Researcher: The target is the thiol:disulfide interchange protein DsbD from Gammaproteobacteria.

Target sequence: MGQTQAHLNFTQIKNVDELNSALAEAKGKAVMLDLYADWCVACKEFEKYTFSDPQVQSALKETVLLQANVTANNAQDKALLKQLNVLGLPTILFFNQQGQEQPEQRVTGFMDAAAFSAHLRNRQP

Starting minibinder: SLKELLFKLKRKIREFKKLLRKKGLMIEVEETDAQMKMFMGDEGLTEKDVIKIMREEKKRMRKVLRKYVSKEETEEFLRRVDK

Modeller: All structures and mutation effects here are inferred from computed predictions, not measured.

Researcher: Is Glu31→Val + Lys52→Ile in the binder predicted to improve binding?

Modeller: No, predicted binding is far worse, so the starting design remains our reference. There, binder Glu31 lies against target Trp39, Cys40 and Val41 and hydrogen bonds to the Val41 backbone, while binder Lys52 rests on target Leu87. The variant cannot be placed reliably. Valine's side chain cannot make that hydrogen bond, but either mutation could be responsible.

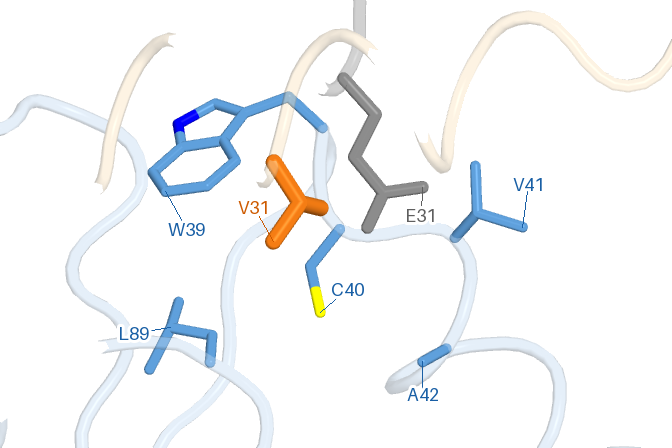
Glu31→Val near target Trp39, Cys40 and Val41, with the old side chain gray, the new one orange and target residues blue. Dashes in these pictures mark polar contacts in a single prediction; only those that persist from model to model count as bonds in the text.

Researcher: True or false: Glu56→Gln costs some predicted binding.

Modeller: False; it gains predicted binding and becomes the reference. Binder Glu56, in helix 3, hydrogen bonds to target Thr108, whereas glutamine bonds to the backbone of target Leu87. An uncharged side chain may sit more comfortably against these target loops.

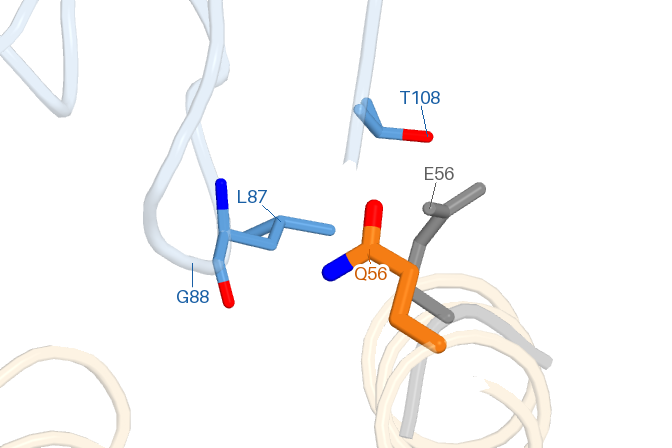
Glu56→Gln with target Leu87, Gly88 and Thr108.

Researcher: Does Gln35→Ile + Ile53→Phe do anything to binding at all?

Modeller: Yes, it greatly weakens predicted binding, and the pair is dropped. In the reference, binder Gln35 touches target Trp39 and hydrogen bonds to the target's Leu89 backbone, and binder Ile53 meets target Leu87. The variant has no dependable pose, and this pair alone cannot separate the two effects.

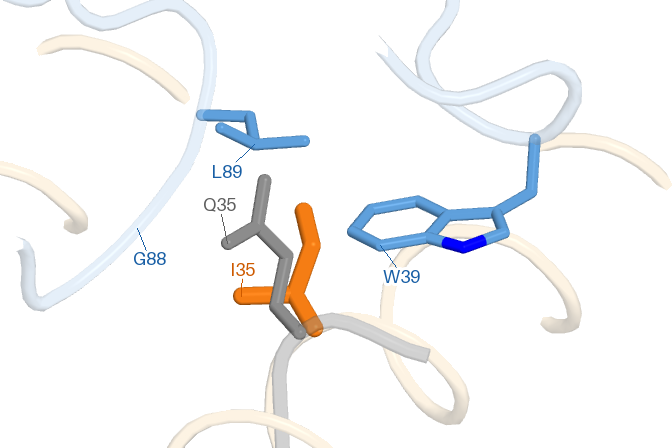
Gln35→Ile with target Trp39, Gly88 and Leu89.

Researcher: Does Asp42→Gln make the modelled binding better?

Modeller: Yes, predicted binding goes up, making this the reference. In a binder loop, Asp42 only grazes target Lys78; glutamine brushes target Lys78, Leu81 and Lys82. Meanwhile, binder Glu31 loses contact with target Cys40, and binder Gln56 loses its bond to target Leu87. These contacts do not readily explain the gain.

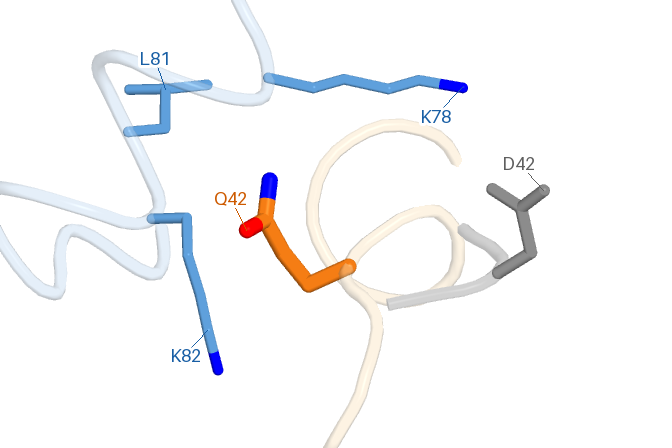
Asp42→Gln near target Lys78, Leu81 and Lys82, with the old binder laid onto the new pose.

Researcher: True or false: Gln35→Leu is expected to cost some binding.

Modeller: True, predicted binding is lost, so glutamine stays. Leucine at this helix 2 position still meets target Trp39 but gives up both the packing and the backbone hydrogen bond with target Leu89. Similar bulk apparently cannot replace the amide.

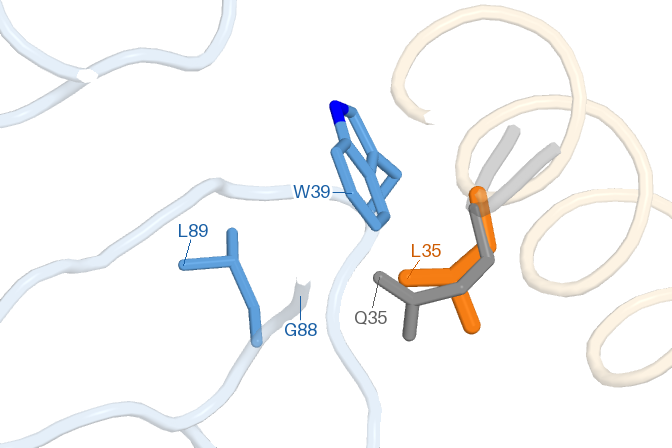
Gln35→Leu with target Trp39, Gly88 and Leu89.

Researcher: Does Glu31→Tyr have any effect on binding?

Modeller: Yes, it sharply weakens predicted binding and is not kept. Binder Glu31 fits against target Trp39 and Val41 and bonds to the latter's backbone; with tyrosine, no convincing complex emerges. The ring is probably a poor substitute for a compact carboxylate accepting a backbone hydrogen bond.

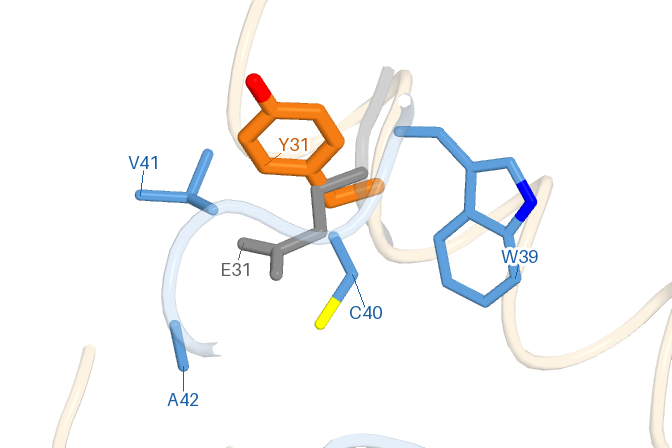
Glu31→Tyr with target Trp39, Cys40, Val41 and Ala42.

Researcher: Does Gln42→Glu improve predicted binding?

Modeller: No, it is predicted to bind far worse, and Gln42 stays. Glutamate still skims target Lys78 and Lys82 but loses the light touch on target Leu81. Nearby lysines might seem to invite an acid, yet no salt bridge forms. Both acids trail glutamine here, perhaps because their charge is costly to shield from water.

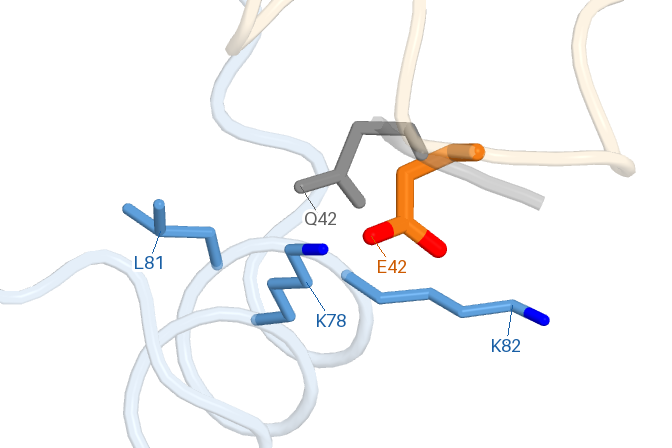
Gln42→Glu with target Lys78, Leu81 and Lys82.

Researcher: True or false: Ala34→Tyr sacrifices some modelled binding.

Modeller: False; predicted binding holds about level, so the reference keeps alanine. Both side chains lean on target Trp39 from helix 2. Binder Gln42 gains a hydrogen bond to the backbone of target Val86, but the extra bond and bulk bring no clear benefit.

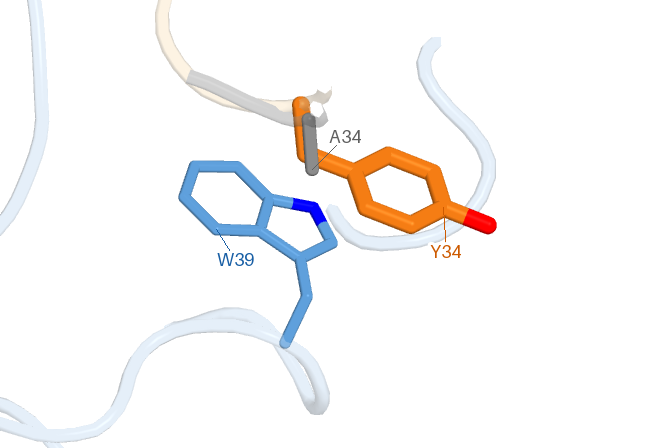
Ala34→Tyr beside target Trp39.

Researcher: Does Ile53→Phe on its own do anything to binding?

Modeller: Yes, it strengthens predicted binding and joins the reference. Both residues press on target Leu87 from helix 3, and the larger ring may cover that hydrophobic side chain better. This points to Gln35→Ile as the likely problem in the earlier pair, although the background differs.

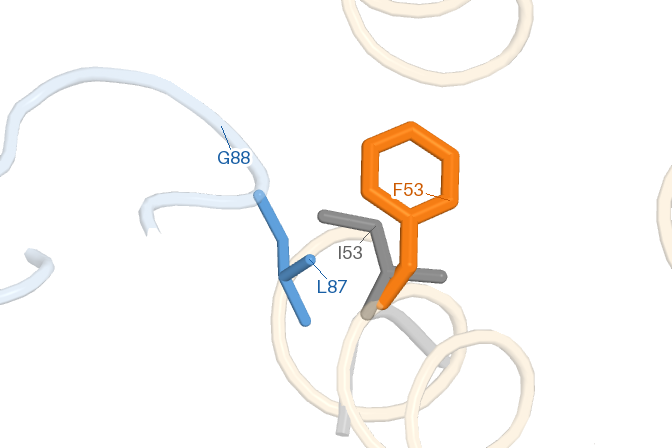
Ile53→Phe with target Leu87 and Gly88.

Researcher: Is Phe39→Tyr expected to make the binder bind better?

Modeller: No, predicted binding falls steeply, so phenylalanine stays. Either ring on helix 2 contacts target Leu87, leaving the drop unexplained by contacts alone. One possibility is that the added hydroxyl is buried without a partner.

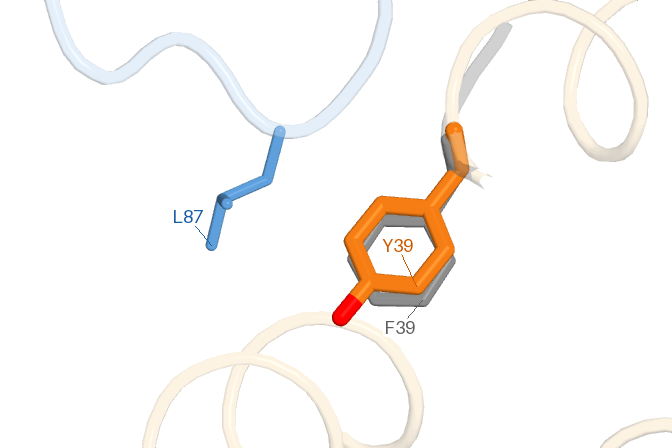
Phe39→Tyr beside target Leu87.

Researcher: True or false: with binder Phe53 in place, Glu31→Tyr costs predicted binding.

Modeller: True, the predicted loss is again large, and the reference stands. Glutamate's packing on target Trp39 and bond to the target's Val41 backbone give way to an uncertain pose. The gain at binder position 53 evidently cannot compensate.

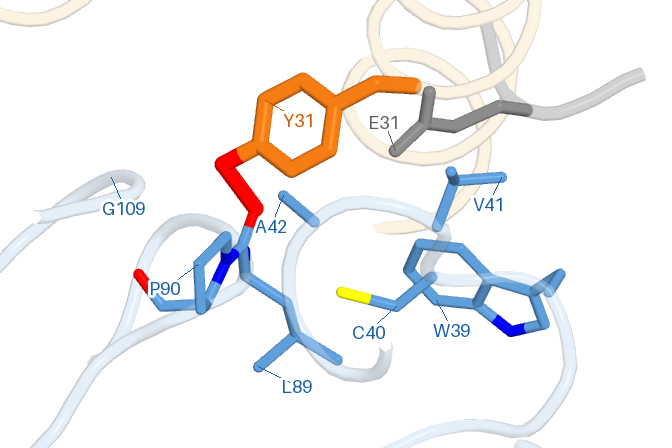
Glu31→Tyr amid target Trp39, Cys40, Val41 and Leu89.

Researcher: Does Lys52→Glu change binding at all?

Modeller: Yes, it strengthens computed binding and is carried forward. Both side chains lie against target Leu87. Further along helix 3, binder Lys59 gains a hydrogen bond to the backbone of target Thr108, while binder Lys63 loses one to the backbone of target Phe110. The charge reversal may subtly reseat the helix.

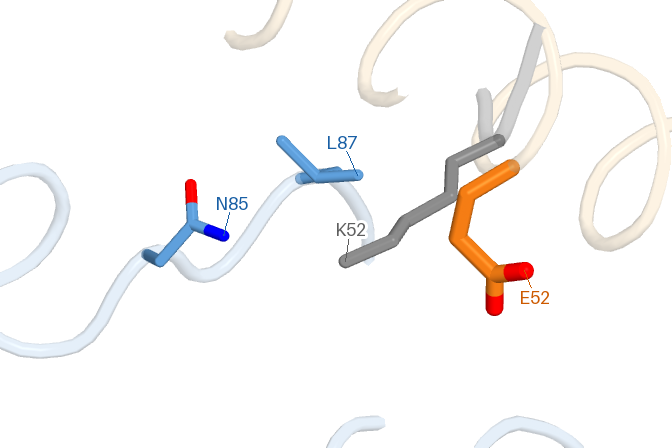
Lys52→Glu with target Asn85 and Leu87.

Researcher: Does Gly44→Ala raise predicted binding?

Modeller: No, predicted binding stays about the same, and glycine remains. Either residue in this binder loop only just reaches target Lys82, so the added methyl seems to have little to engage.

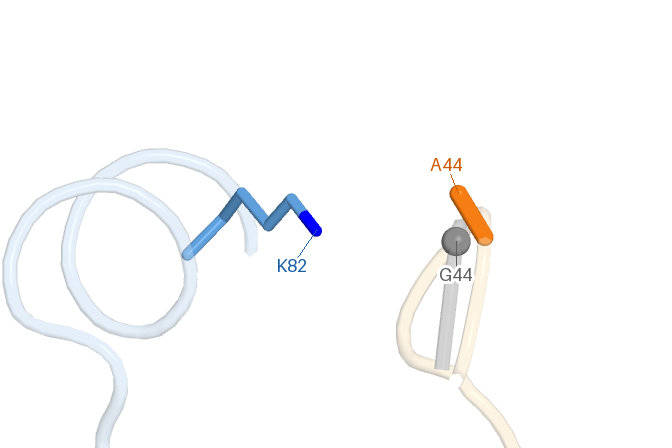
Gly44→Ala near target Lys82.

Researcher: True or false: Gln35→Trp gives up some predicted binding.

Modeller: True, predicted binding drops heavily, and the reference is unchanged. Binder Gln35 nestles against target Trp39 and Leu89, bonding to the latter's backbone, whereas the tryptophan variant finds no reliable placement. Together with leucine and isoleucine, this suggests the site needs a slim, hydrogen-bonding side chain.

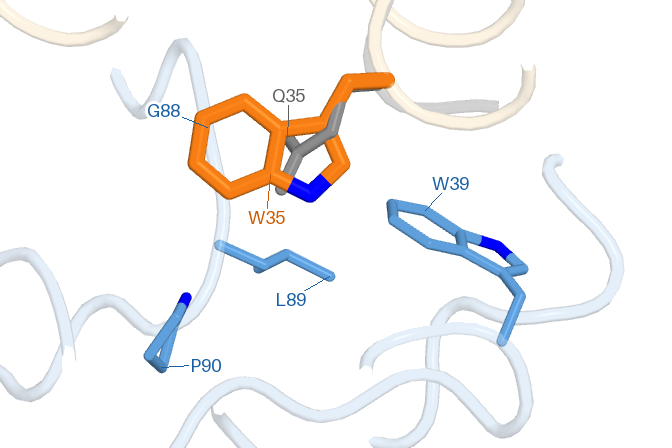
Gln35→Trp with target Trp39, Gly88, Leu89 and Pro90.

Researcher: Does Asp82→Phe do anything to binding?

Modeller: Not really, it is predicted to be neutral and is left out. This position in the binder's helix 4 makes no lasting target contact with either residue, so the ring presumably adds nothing to the interface.

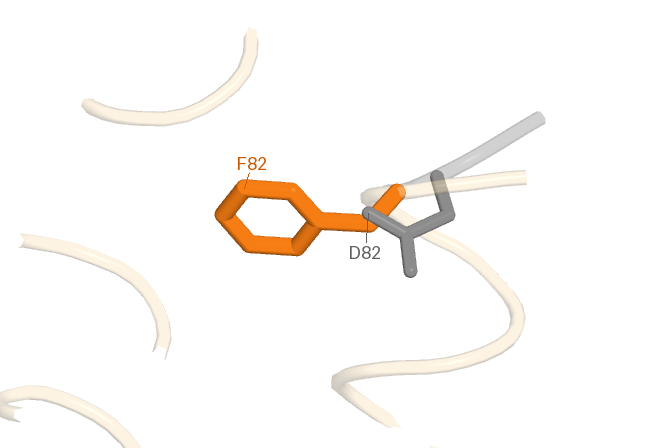
Asp82→Phe, with no target residue close enough to draw.

Researcher: Does Lys22→Arg + Gln56→Met improve modelled binding?

Modeller: No, predicted binding is about the same, and neither is adopted. Binder position 22, in helix 1, has no consistent target contact before or after. Methionine keeps glutamine's packing on target Thr108 and adds target Gly88. That fits an uncharged residue suiting position 56, though the pair does not isolate it.

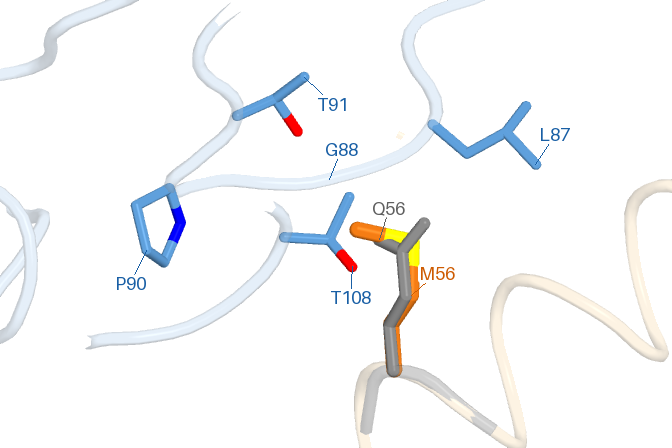
Gln56→Met with target Leu87, Gly88 and Thr108.

Researcher: True or false: Lys63→Ile is expected to cost binding.

Modeller: False; predicted binding is retained, though with no gain the reference keeps lysine. Binder Lys63 rests on target Phe110, which isoleucine scarcely reaches. That lysine contact seems to contribute little.

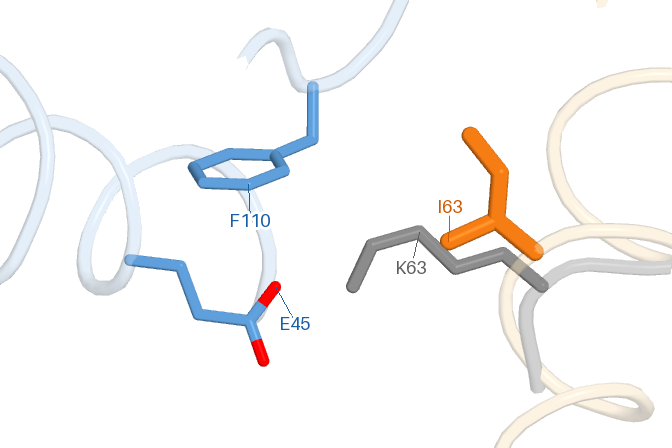
Lys63→Ile with target Glu45 and Phe110.

Researcher: Does Ala34→Gln + Lys63→His affect binding at all?

Modeller: Yes, it strengthens predicted binding, and both enter the reference. Binder Gln34 contacts target Trp39, as alanine does. Binder His63 keeps the contact with target Phe110 and adds packing and a hydrogen bond with target Glu45. A polar ring plausibly suits that aromatic and acidic pair, but the gain cannot be assigned to either mutation alone.

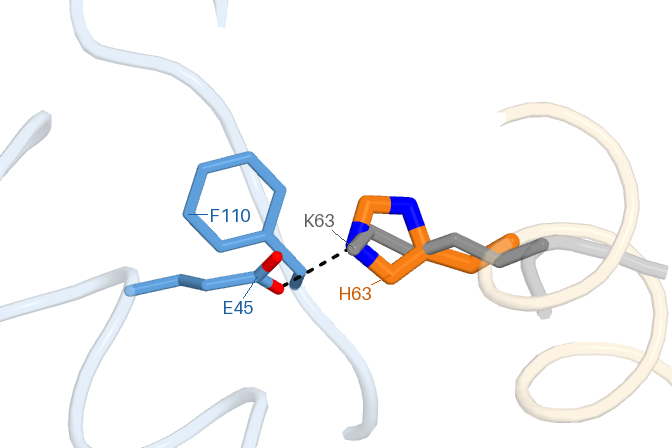
Lys63→His with target Glu45 and Phe110.

Researcher: Which design comes out best overall?

Modeller: The current reference, which is predicted to bind far better than the start. It carries Ala34→Gln + Asp42→Gln + Lys52→Glu + Ile53→Phe + Glu56→Gln + Lys63→His, and its modelled interface is confident.

Its sequence: SLKELLFKLKRKIREFKKLLRKKGLMIEVEETDQQMKMFMGQEGLTEKDVIEFMRQEKKRMRHVLRKYVSKEETEEFLRRVDK

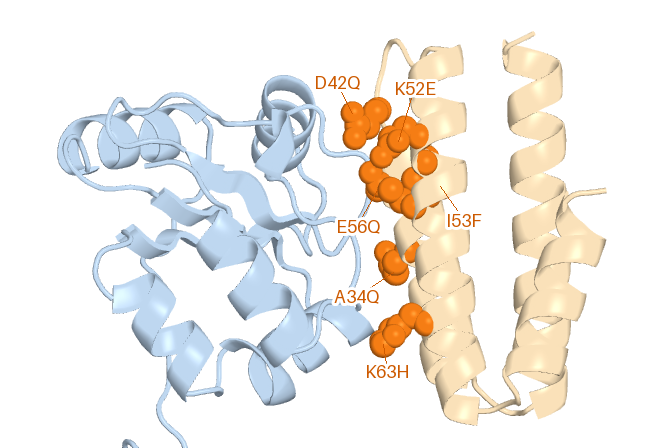
The whole final complex, with the target pale blue, the binder pale orange and side chains that differ from the start as orange spheres.

Researcher: So what does this target want from a binder?

Modeller: The predictions favor polar side chains that hydrogen bond to the target's backbone, above all binder Glu31 to target Val41 and binder Gln35 to target Leu89. Both also lie against target Trp39, along with binder Gln34 and Met38. Target Leu87 is the other focus of packing, met by binder Phe39 and Phe53, with the binder's acidic Asp49 and Glu52 alongside.

Uncharged glutamine is favored over an acid at binder positions 42 and 56, which in the final design bond to the backbone of target Val86 and touch target Thr108, respectively. Along helix 3, binder Lys59 bonds to that threonine's backbone, binder His63 spans target Glu45 and Phe110, and binder Lys67 forms a salt bridge with the same glutamate.

The predictions argue against hydrophobic or bulky replacements at binder positions 31 and 35, tyrosine at 39 and an acid at 42. They show no reward for the added bulk at binder positions 44 and 82, where the target is barely or not at all within reach.